The nanobody covers a mixed surface on the UPF0102 protein LY56_00709 from Rhodobacterales: a helix bearing acidic side chains, the loop that follows it, and parts of neighboring strands and loops. Every structure here is a model, and every verdict on whether a change helps, harms or spares binding comes from computation rather than measurement.

Target sequence: MRQERNYHAGLAAETSVLRQYLAAGYALLAQRFRGDQGEIDLILQRGDDVIFVEVKKSRTFEAAALRLGSRQIARILDTASEFLGTQPRGQLTPTRFDVALVNSVGEVTVLENALAP

Starting nanobody: DVQLVESGGGLVQAGGSLRLSCAASGFTFSDYSMYWGRQAPGKGREWVSQILWRGGKTYYADSVKGRFTISRDNAKNTLYLQMNNLKPEDTALYYCARISLTGYLDDYWGQGTQVTVSS

A model of the two together, with the target as the first chain:
Amino acid sequence: MRQERNYHAGLAAETSVLRQYLAAGYALLAQRFRGDQGEIDLILQRGDDVIFVEVKKSRTFEAAALRLGSRQIARILDTASEFLGTQPRGQLTPTRFDVALVNSVGEVTVLENALAP
Amino acid sequence: DVQLVESGGGLVQAGGSLRLSCAASGFTFSDYSMYWGRQAPGKGREWVSQILWRGGKTYYADSVKGRFTISRDNAKNTLYLQMNNLKPEDTALYYCARISLTGYLDDYWGQGTQVTVSS
Repeated sequence: MRQERNYHAGLAAETSVLRQYLAAGYALLAQRFRGDQGEIDLILQRGDDVIFVEVKKSRTFEAAALRLGSRQIARILDTASEFLGTQPRGQLTPTRFDVALVNSVGEVTVLENALAP
Repeated sequence: DVQLVESGGGLVQAGGSLRLSCAASGFTFSDYSMYWGRQAPGKGREWVSQILWRGGKTYYADSVKGRFTISRDNAKNTLYLQMNNLKPEDTALYYCARISLTGYLDDYWGQGTQVTVSS
């Protein structure tokens, strides 16, 4: 994304990431889905797959990737499980957990399957 | 070692009831969300119901809503599935599963308990 305006955290970054997923053929299921234990920034679908996306704003890709602690991962997984309970196949729904990194100039880098052990 | 052992299955006539139990050991049961799945002969696995660890929220597949009730007793490390108004299409191997906290939603499962519903 090349923008002249001052890039706002959170919302602007999430919007840029969403546009990229939509252009790649994904459909939006929910934005800022709030569960009992946390919140997931974007939830998308492509075919039978549900994709959970955490959007992080970081000056460097490496620093952002290293800051996902076990507590944050647990909250993300708990919140995803709550969302999946609303889906026809529940916990058996094929899923993917991505991290989308947004730098200071609004460029998006997607780390697919970033929560896989 | 994580262990999940299902029991309470059997043969029952349509309209009948069964209560399944899942005894858990080898982990802190109260820290995990749990679910029931089933697999009918010649079919893929089907998610049936889940219960979250915090708050006890419950969710059900459309095919069992209003008939099945999931519950848990954290003091006994046991997950339950009360099945009422059973139908022949509920015939399946029922298994419980623990939701993983380590990356994927792939889970430990038990060996299952057979439920057979006759006309």

Residues are numbered sequentially along each chain, without an antibody numbering scheme. Each mutant is made from, and compared with, the best design so far, called the incumbent. Its changes carry forward only if it comes out ahead.

## Mutant 1

In the binder's CDR2, Gln50 hydrogen-bonds to the backbone of target Ser81, and Arg54 rests against target Gln37. What happens with glycine in place of Gln50 and isoleucine in place of Arg54?

The mutant comes out far behind in the prediction. No reliable model of the complex emerges. Glycine has no side chain to reach the helix, and isoleucine removes a positive charge near an acidic surface, but this pair cannot show which matters.

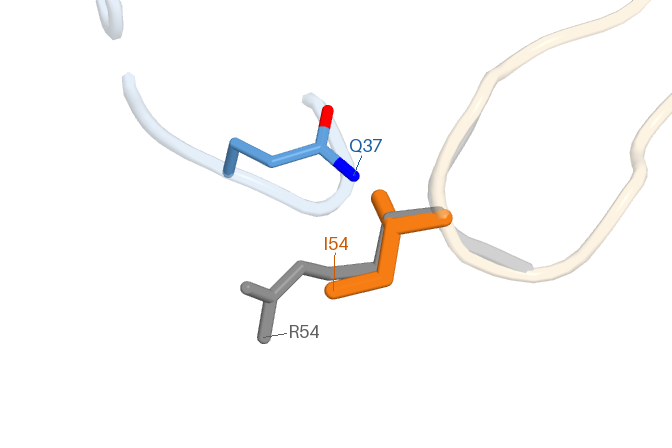
Isoleucine (orange) in place of binder Arg54 (gray), laid onto the incumbent's pose beside target Gln37 (blue). Throughout, dashed lines are the polar contacts of just the one model drawn; only those that persist from model to model count as bonds in the text.

## Mutant 2

How does glycine in place of Gln50 fare alone, at the binder position that bonds to the backbone of target Ser81?

It too comes out far behind in the prediction, and its placement on the target is uncertain. This change is enough for a large setback, probably because the glutamine's amide helps fasten CDR2 to the helix.

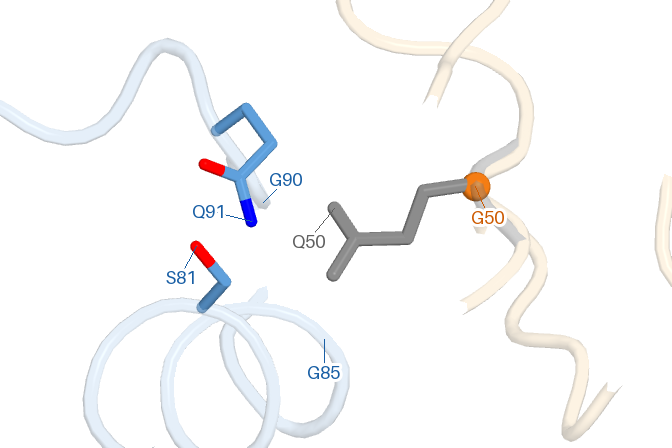
Glycine in place of binder Gln50, laid onto the incumbent's pose, with target Ser81, Gly85, Gly90 and Gln91.

## Mutant 3

Binder Leu52, in CDR2, lies against Ser81 and Glu82 of the target helix. What does phenylalanine in place of Leu52 do?

The prediction puts it far behind the incumbent. Its contacts cannot be read with confidence. Both side chains are hydrophobic, so the likely trouble is fitting a larger, rigid ring against the helix.

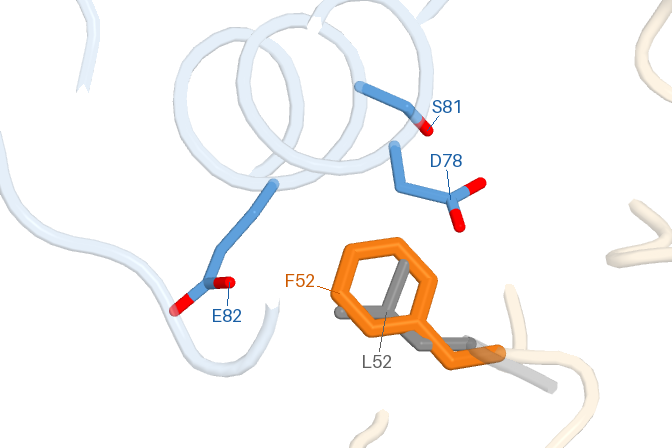
Phenylalanine in place of binder Leu52, with target Asp78, Ser81 and Glu82.

## Mutant 4

What about alanine in place of Gln50, which offers the backbone of target Ser81 a methyl group instead of a hydrogen-bonding side chain?

This mutant comes out far behind in the prediction, with no dependable binding arrangement. Alanine lacks glycine's unusual flexibility yet shares its result, which suggests that what both miss is glutamine's reach and amide.

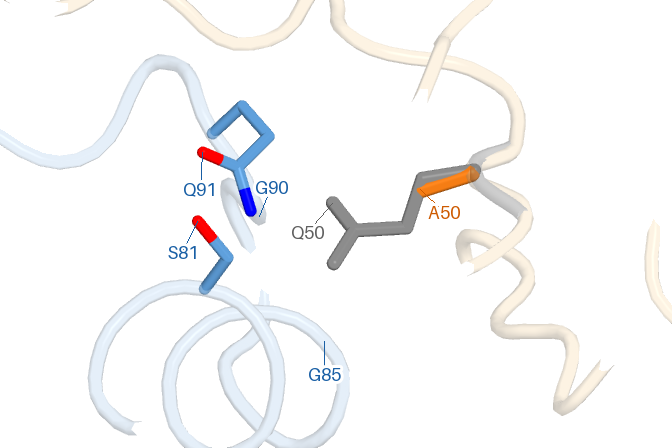
Alanine in place of binder Gln50, overlaid on the incumbent's pose, with target Ser81, Gly85, Gly90 and Gln91.

## Mutant 5

Binder Tyr35, in CDR1, leans on Gln91 and Leu92 of the target loop, while binder Leu105, in CDR3, has no consistent target contact. What follows from alanine in place of Tyr35 and glycine in place of Leu105?

Together they come out far behind in the prediction. The model cannot settle where the mutant sits. Alanine may leave a gap beside the target loop, or glycine may loosen CDR3; neither change is tested alone.

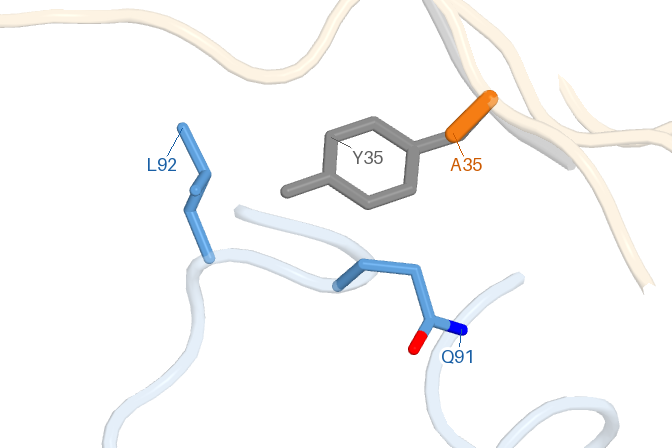
Alanine in place of binder Tyr35, laid onto the incumbent's pose, with target Gln91 and Leu92.

## Mutant 6

The ring of binder Tyr59, in CDR2, covers target Glu82 and Gly85. How does asparagine in place of Tyr59 compare?

It comes out far behind in the prediction and yields no trustworthy complex. A glycine leaves a helix's backbone exposed, which suits a flat ring, and the small, polar asparagine probably cannot cover that patch.

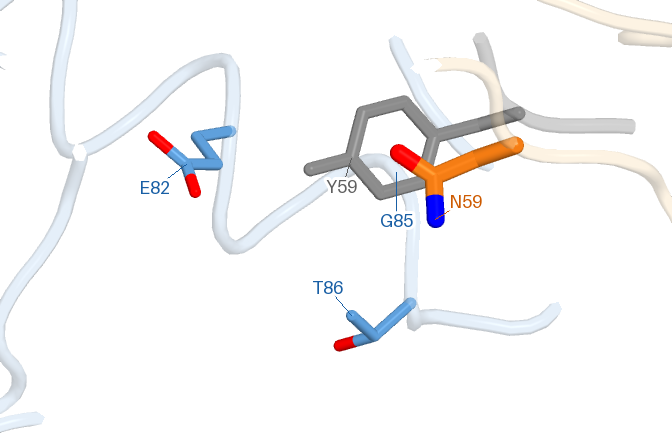
Asparagine in place of binder Tyr59, with target Glu82, Gly85 and Thr86.

## Mutant 7

Binder Lys57, in CDR2, forms salt bridges with target Asp36 and Glu82. What is the effect of leucine in place of Lys57?

In the prediction, the mutant finishes far behind. Its position on the target is unresolved, but leucine cannot form salt bridges and would presumably leave both carboxylates without their positive partner.

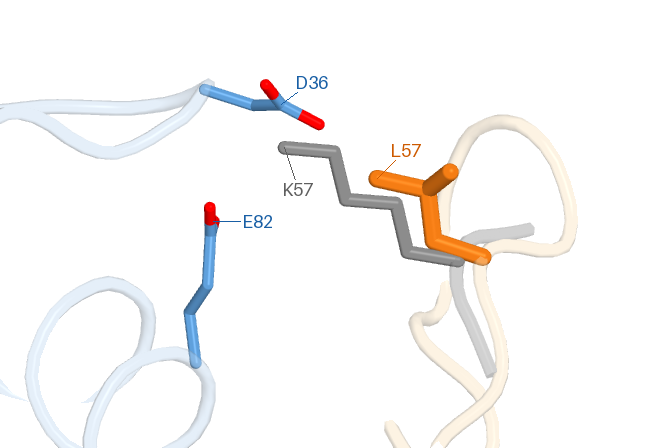
Leucine in place of binder Lys57, overlaid on the incumbent's pose, with target Asp36 and Glu82.

## Mutant 8

Binder Ile99, in CDR3, sits against target Gln91. Where does leucine in place of Ile99 leave the design?

It comes out far behind in the prediction. With no convincing model of the complex, contacts cannot explain the size of the loss. The two residues are isomers, so the position of the branch may matter for the fit.

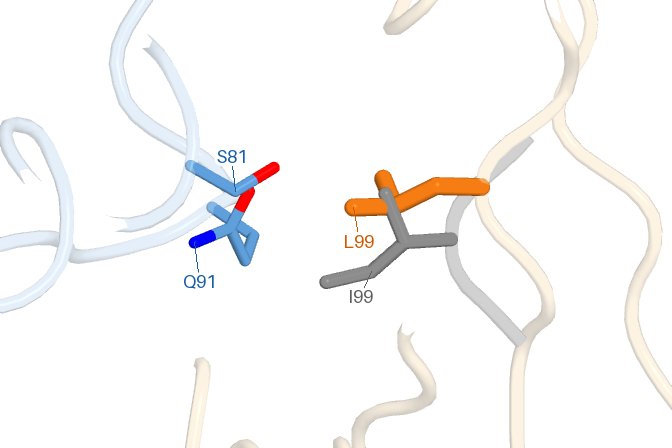
Leucine in place of binder Ile99, with target Ser81 and Gln91.

## Mutant 9

What happens with isoleucine in place of Lys57, the binder's salt-bridge partner for target Asp36 and Glu82?

Like leucine, isoleucine comes out far behind in the prediction and leaves the docking uncertain. Two differently shaped hydrophobic residues share a result, pointing to the missing charge as the likely cause.

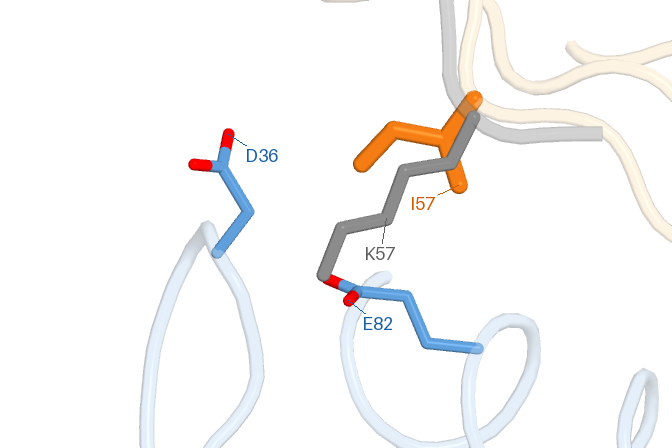
Isoleucine in place of binder Lys57, with target Asp36 and Glu82.

## Mutant 10

Binder Tyr59 touches the target's acidic Glu82 as well as Gly85. How does arginine in place of Tyr59 fare?

The prediction leaves it far behind, without a credible bound structure. Arginine could in principle pair with the glutamate, but that possibility apparently does not make up for the ring.

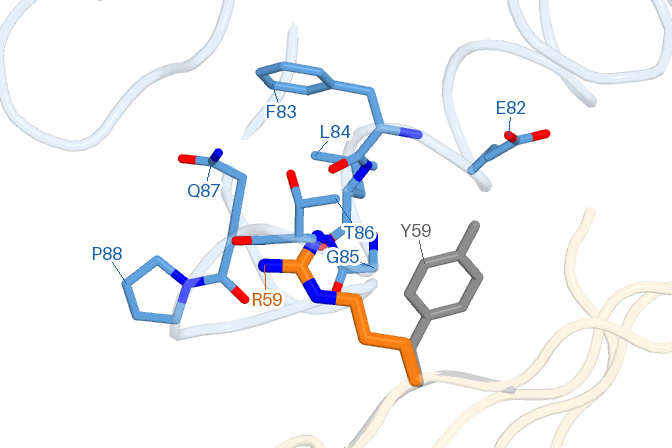
Arginine in place of binder Tyr59, laid onto the incumbent's pose, with the target stretch from Glu82 to Pro88.

## Mutant 11

Binder Gly103, in CDR3, only grazes target Leu77, Phe97 and Leu115. What does leucine in place of Gly103 bring?

It comes out behind in the prediction, though by less than the earlier mutants. No well-defined complex shows why. Hydrophobic neighbors alone do not guarantee that an added leucine will fit among them.

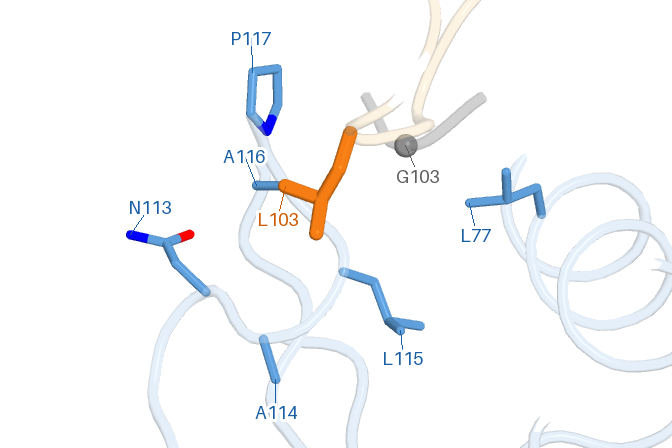
Leucine in place of binder Gly103, with target Leu77 and Asn113 through Pro117.

## Mutant 12

With lysine in place of Tyr59, a flexible, charged chain replaces the binder's ring over target Glu82 and Gly85. What is the result?

This mutant comes out far behind in the prediction and cannot be placed reliably. Asparagine, arginine and lysine all fall short here, suggesting that the helix favors a broad aromatic face.

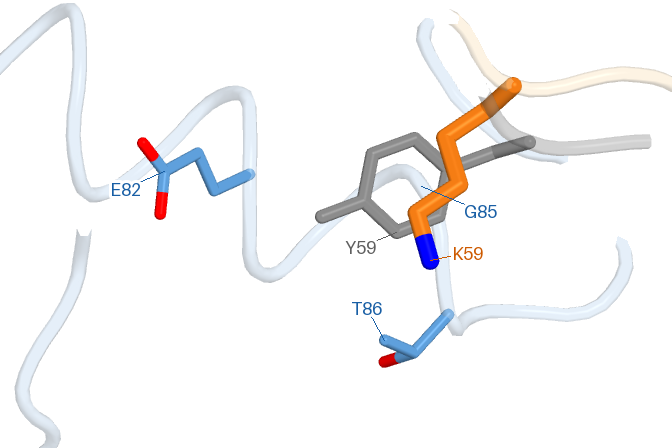
Lysine in place of binder Tyr59, with target Glu82, Gly85 and Thr86.

## Mutant 13

What about arginine in place of Gly103, where the binder makes only glancing contact with target Leu77, Phe97 and Leu115?

It comes out ahead in the prediction and becomes the incumbent. The arginine merely brushes target Asn113, but the nanobody shifts on the surface. Binder Tyr35 gains a hydrogen bond to target Gln91, binder Ile99 gains a backbone hydrogen bond with the same residue, and binder Leu101 meets target Ala80. Meanwhile, binder Tyr35 loses touch with target Leu92, and binder Trp47 with target Gln91. The benefit seems to come from this resettling more than from the arginine's own contact.

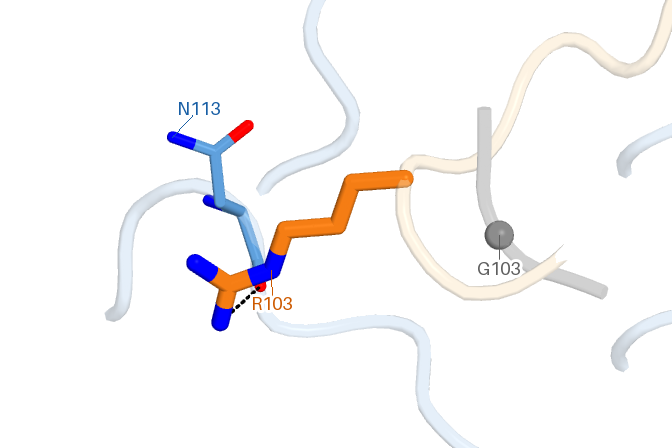
Arginine in place of binder Gly103, with the old binder laid onto the new pose near target Asn113.

## Mutant 14

Binder Tyr35 now touches and hydrogen-bonds to target Gln91, and binder Arg103 skims target Asn113. What happens with proline in place of Tyr35 and histidine in place of Arg103?

The pair comes out ahead in the prediction, and both changes carry forward. The proline still contacts target Gln91, while the histidine settles against target Pro117. Target Gln91 gains a backbone hydrogen bond with binder Ser33 and contact with binder Gln50, but loses its bonds to the tyrosine and binder Ile99. Binder Ile99 reaches target Leu92, and binder Leu101 leaves target Ala80 and Gln91. A compact proline may let the target loop nestle differently, and histidine may add useful packing, but the credit cannot be divided.

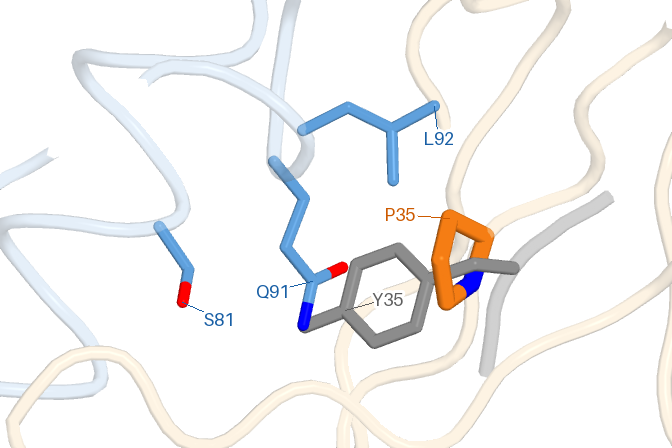
Proline in place of binder Tyr35, with target Ser81, Gln91 and Leu92.

## Mutant 15

Binder Trp53, in CDR2, lies against target Asp78 and hydrogen-bonds to it. How does arginine in place of Trp53 compare?

The prediction puts this mutant ahead, making it the incumbent. The arginine forms a salt bridge with target Asp78, although binder Arg54 loses a hydrogen bond to target Gln37. A positive side chain probably complements this acidic helix better than a neutral indole does.

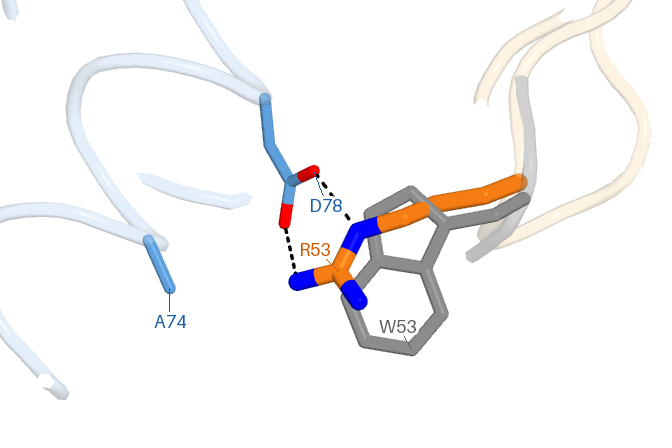
Arginine in place of binder Trp53, with target Ala74 and Asp78.

## Mutant 16

In the incumbent, Pro35 contacts target Gln91 and Leu92, and Lys57 bridges to target Asp36 and Glu82. What follows from tyrosine in place of Pro35 and leucine in place of Lys57?

The mutant comes out behind in the prediction, so neither change is kept. The leucine touches target Glu82, but both salt bridges vanish. The tyrosine hydrogen-bonds to target Gln91, and binder Leu101 returns to target Ala80 and Gln91. Binder Ser33 and Gln50 lose, respectively, their bond to and packing against target Gln91, and binder Ile99 leaves target Leu92. The lost charge is a plausible cause, given mutant 7, though the tyrosine may contribute.

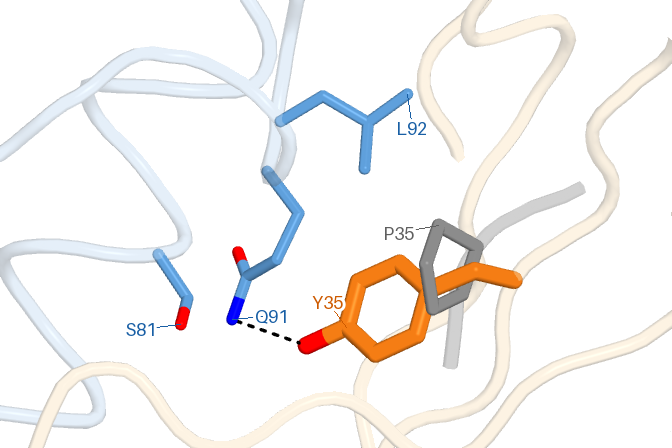
Tyrosine in place of binder Pro35, with target Ser81, Gln91 and Leu92.

## What the target favors

The best design is mutant 15, which comes out far ahead of the start in the prediction and has a confidently modelled interface. It carries proline in place of Tyr35, arginine in place of Trp53 and histidine in place of Gly103.

Its sequence: DVQLVESGGGLVQAGGSLRLSCAASGFTFSDYSMPWGRQAPGKGREWVSQILRRGGKTYYADSVKGRFTISRDNAKNTLYLQMNNLKPEDTALYYCARISLTHYLDDYWGQGTQVTVSS

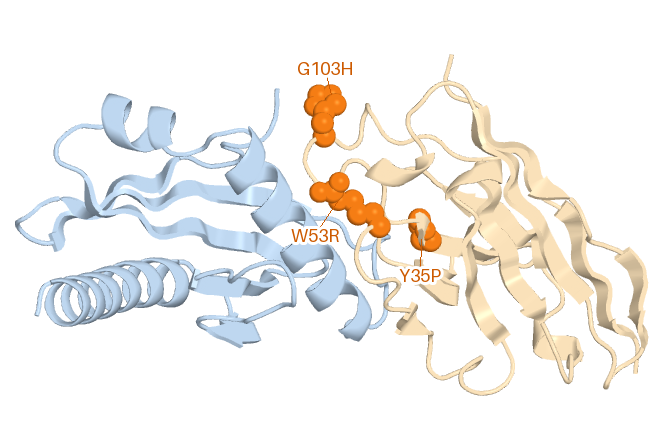
The whole final complex, with the target pale blue, the binder pale orange and the side chains that differ from the start as orange spheres.

Over the acidic patch, the predictions favor positive charge in specific places: binder Arg53 and Arg54 facing target Asp78, and binder Lys57 between target Asp36 and Glu82. Along the helix, they favor the binder's Gln50 amide for the backbone of target Ser81, a modestly sized Leu52 beside it, and the Tyr59 ring over target Glu82 and Gly85.

In the best model, the target loop around Gln91 and Leu92 is held by binder Ser33, Pro35, Gln50 and Ile99, with framework Trp47 and Trp109. Binder Leu101 and Thr102 cover the hydrophobic patch around target Phe97, and binder His103 meets target Pro117. Proline at 35 and histidine at 103 are supported as a pair.

On the binder, the predictions argue against shortening Gln50, enlarging Leu52 to phenylalanine, making Lys57 hydrophobic, trading the Tyr59 ring for an amide or a positive charge, and putting leucine at 99 or 103.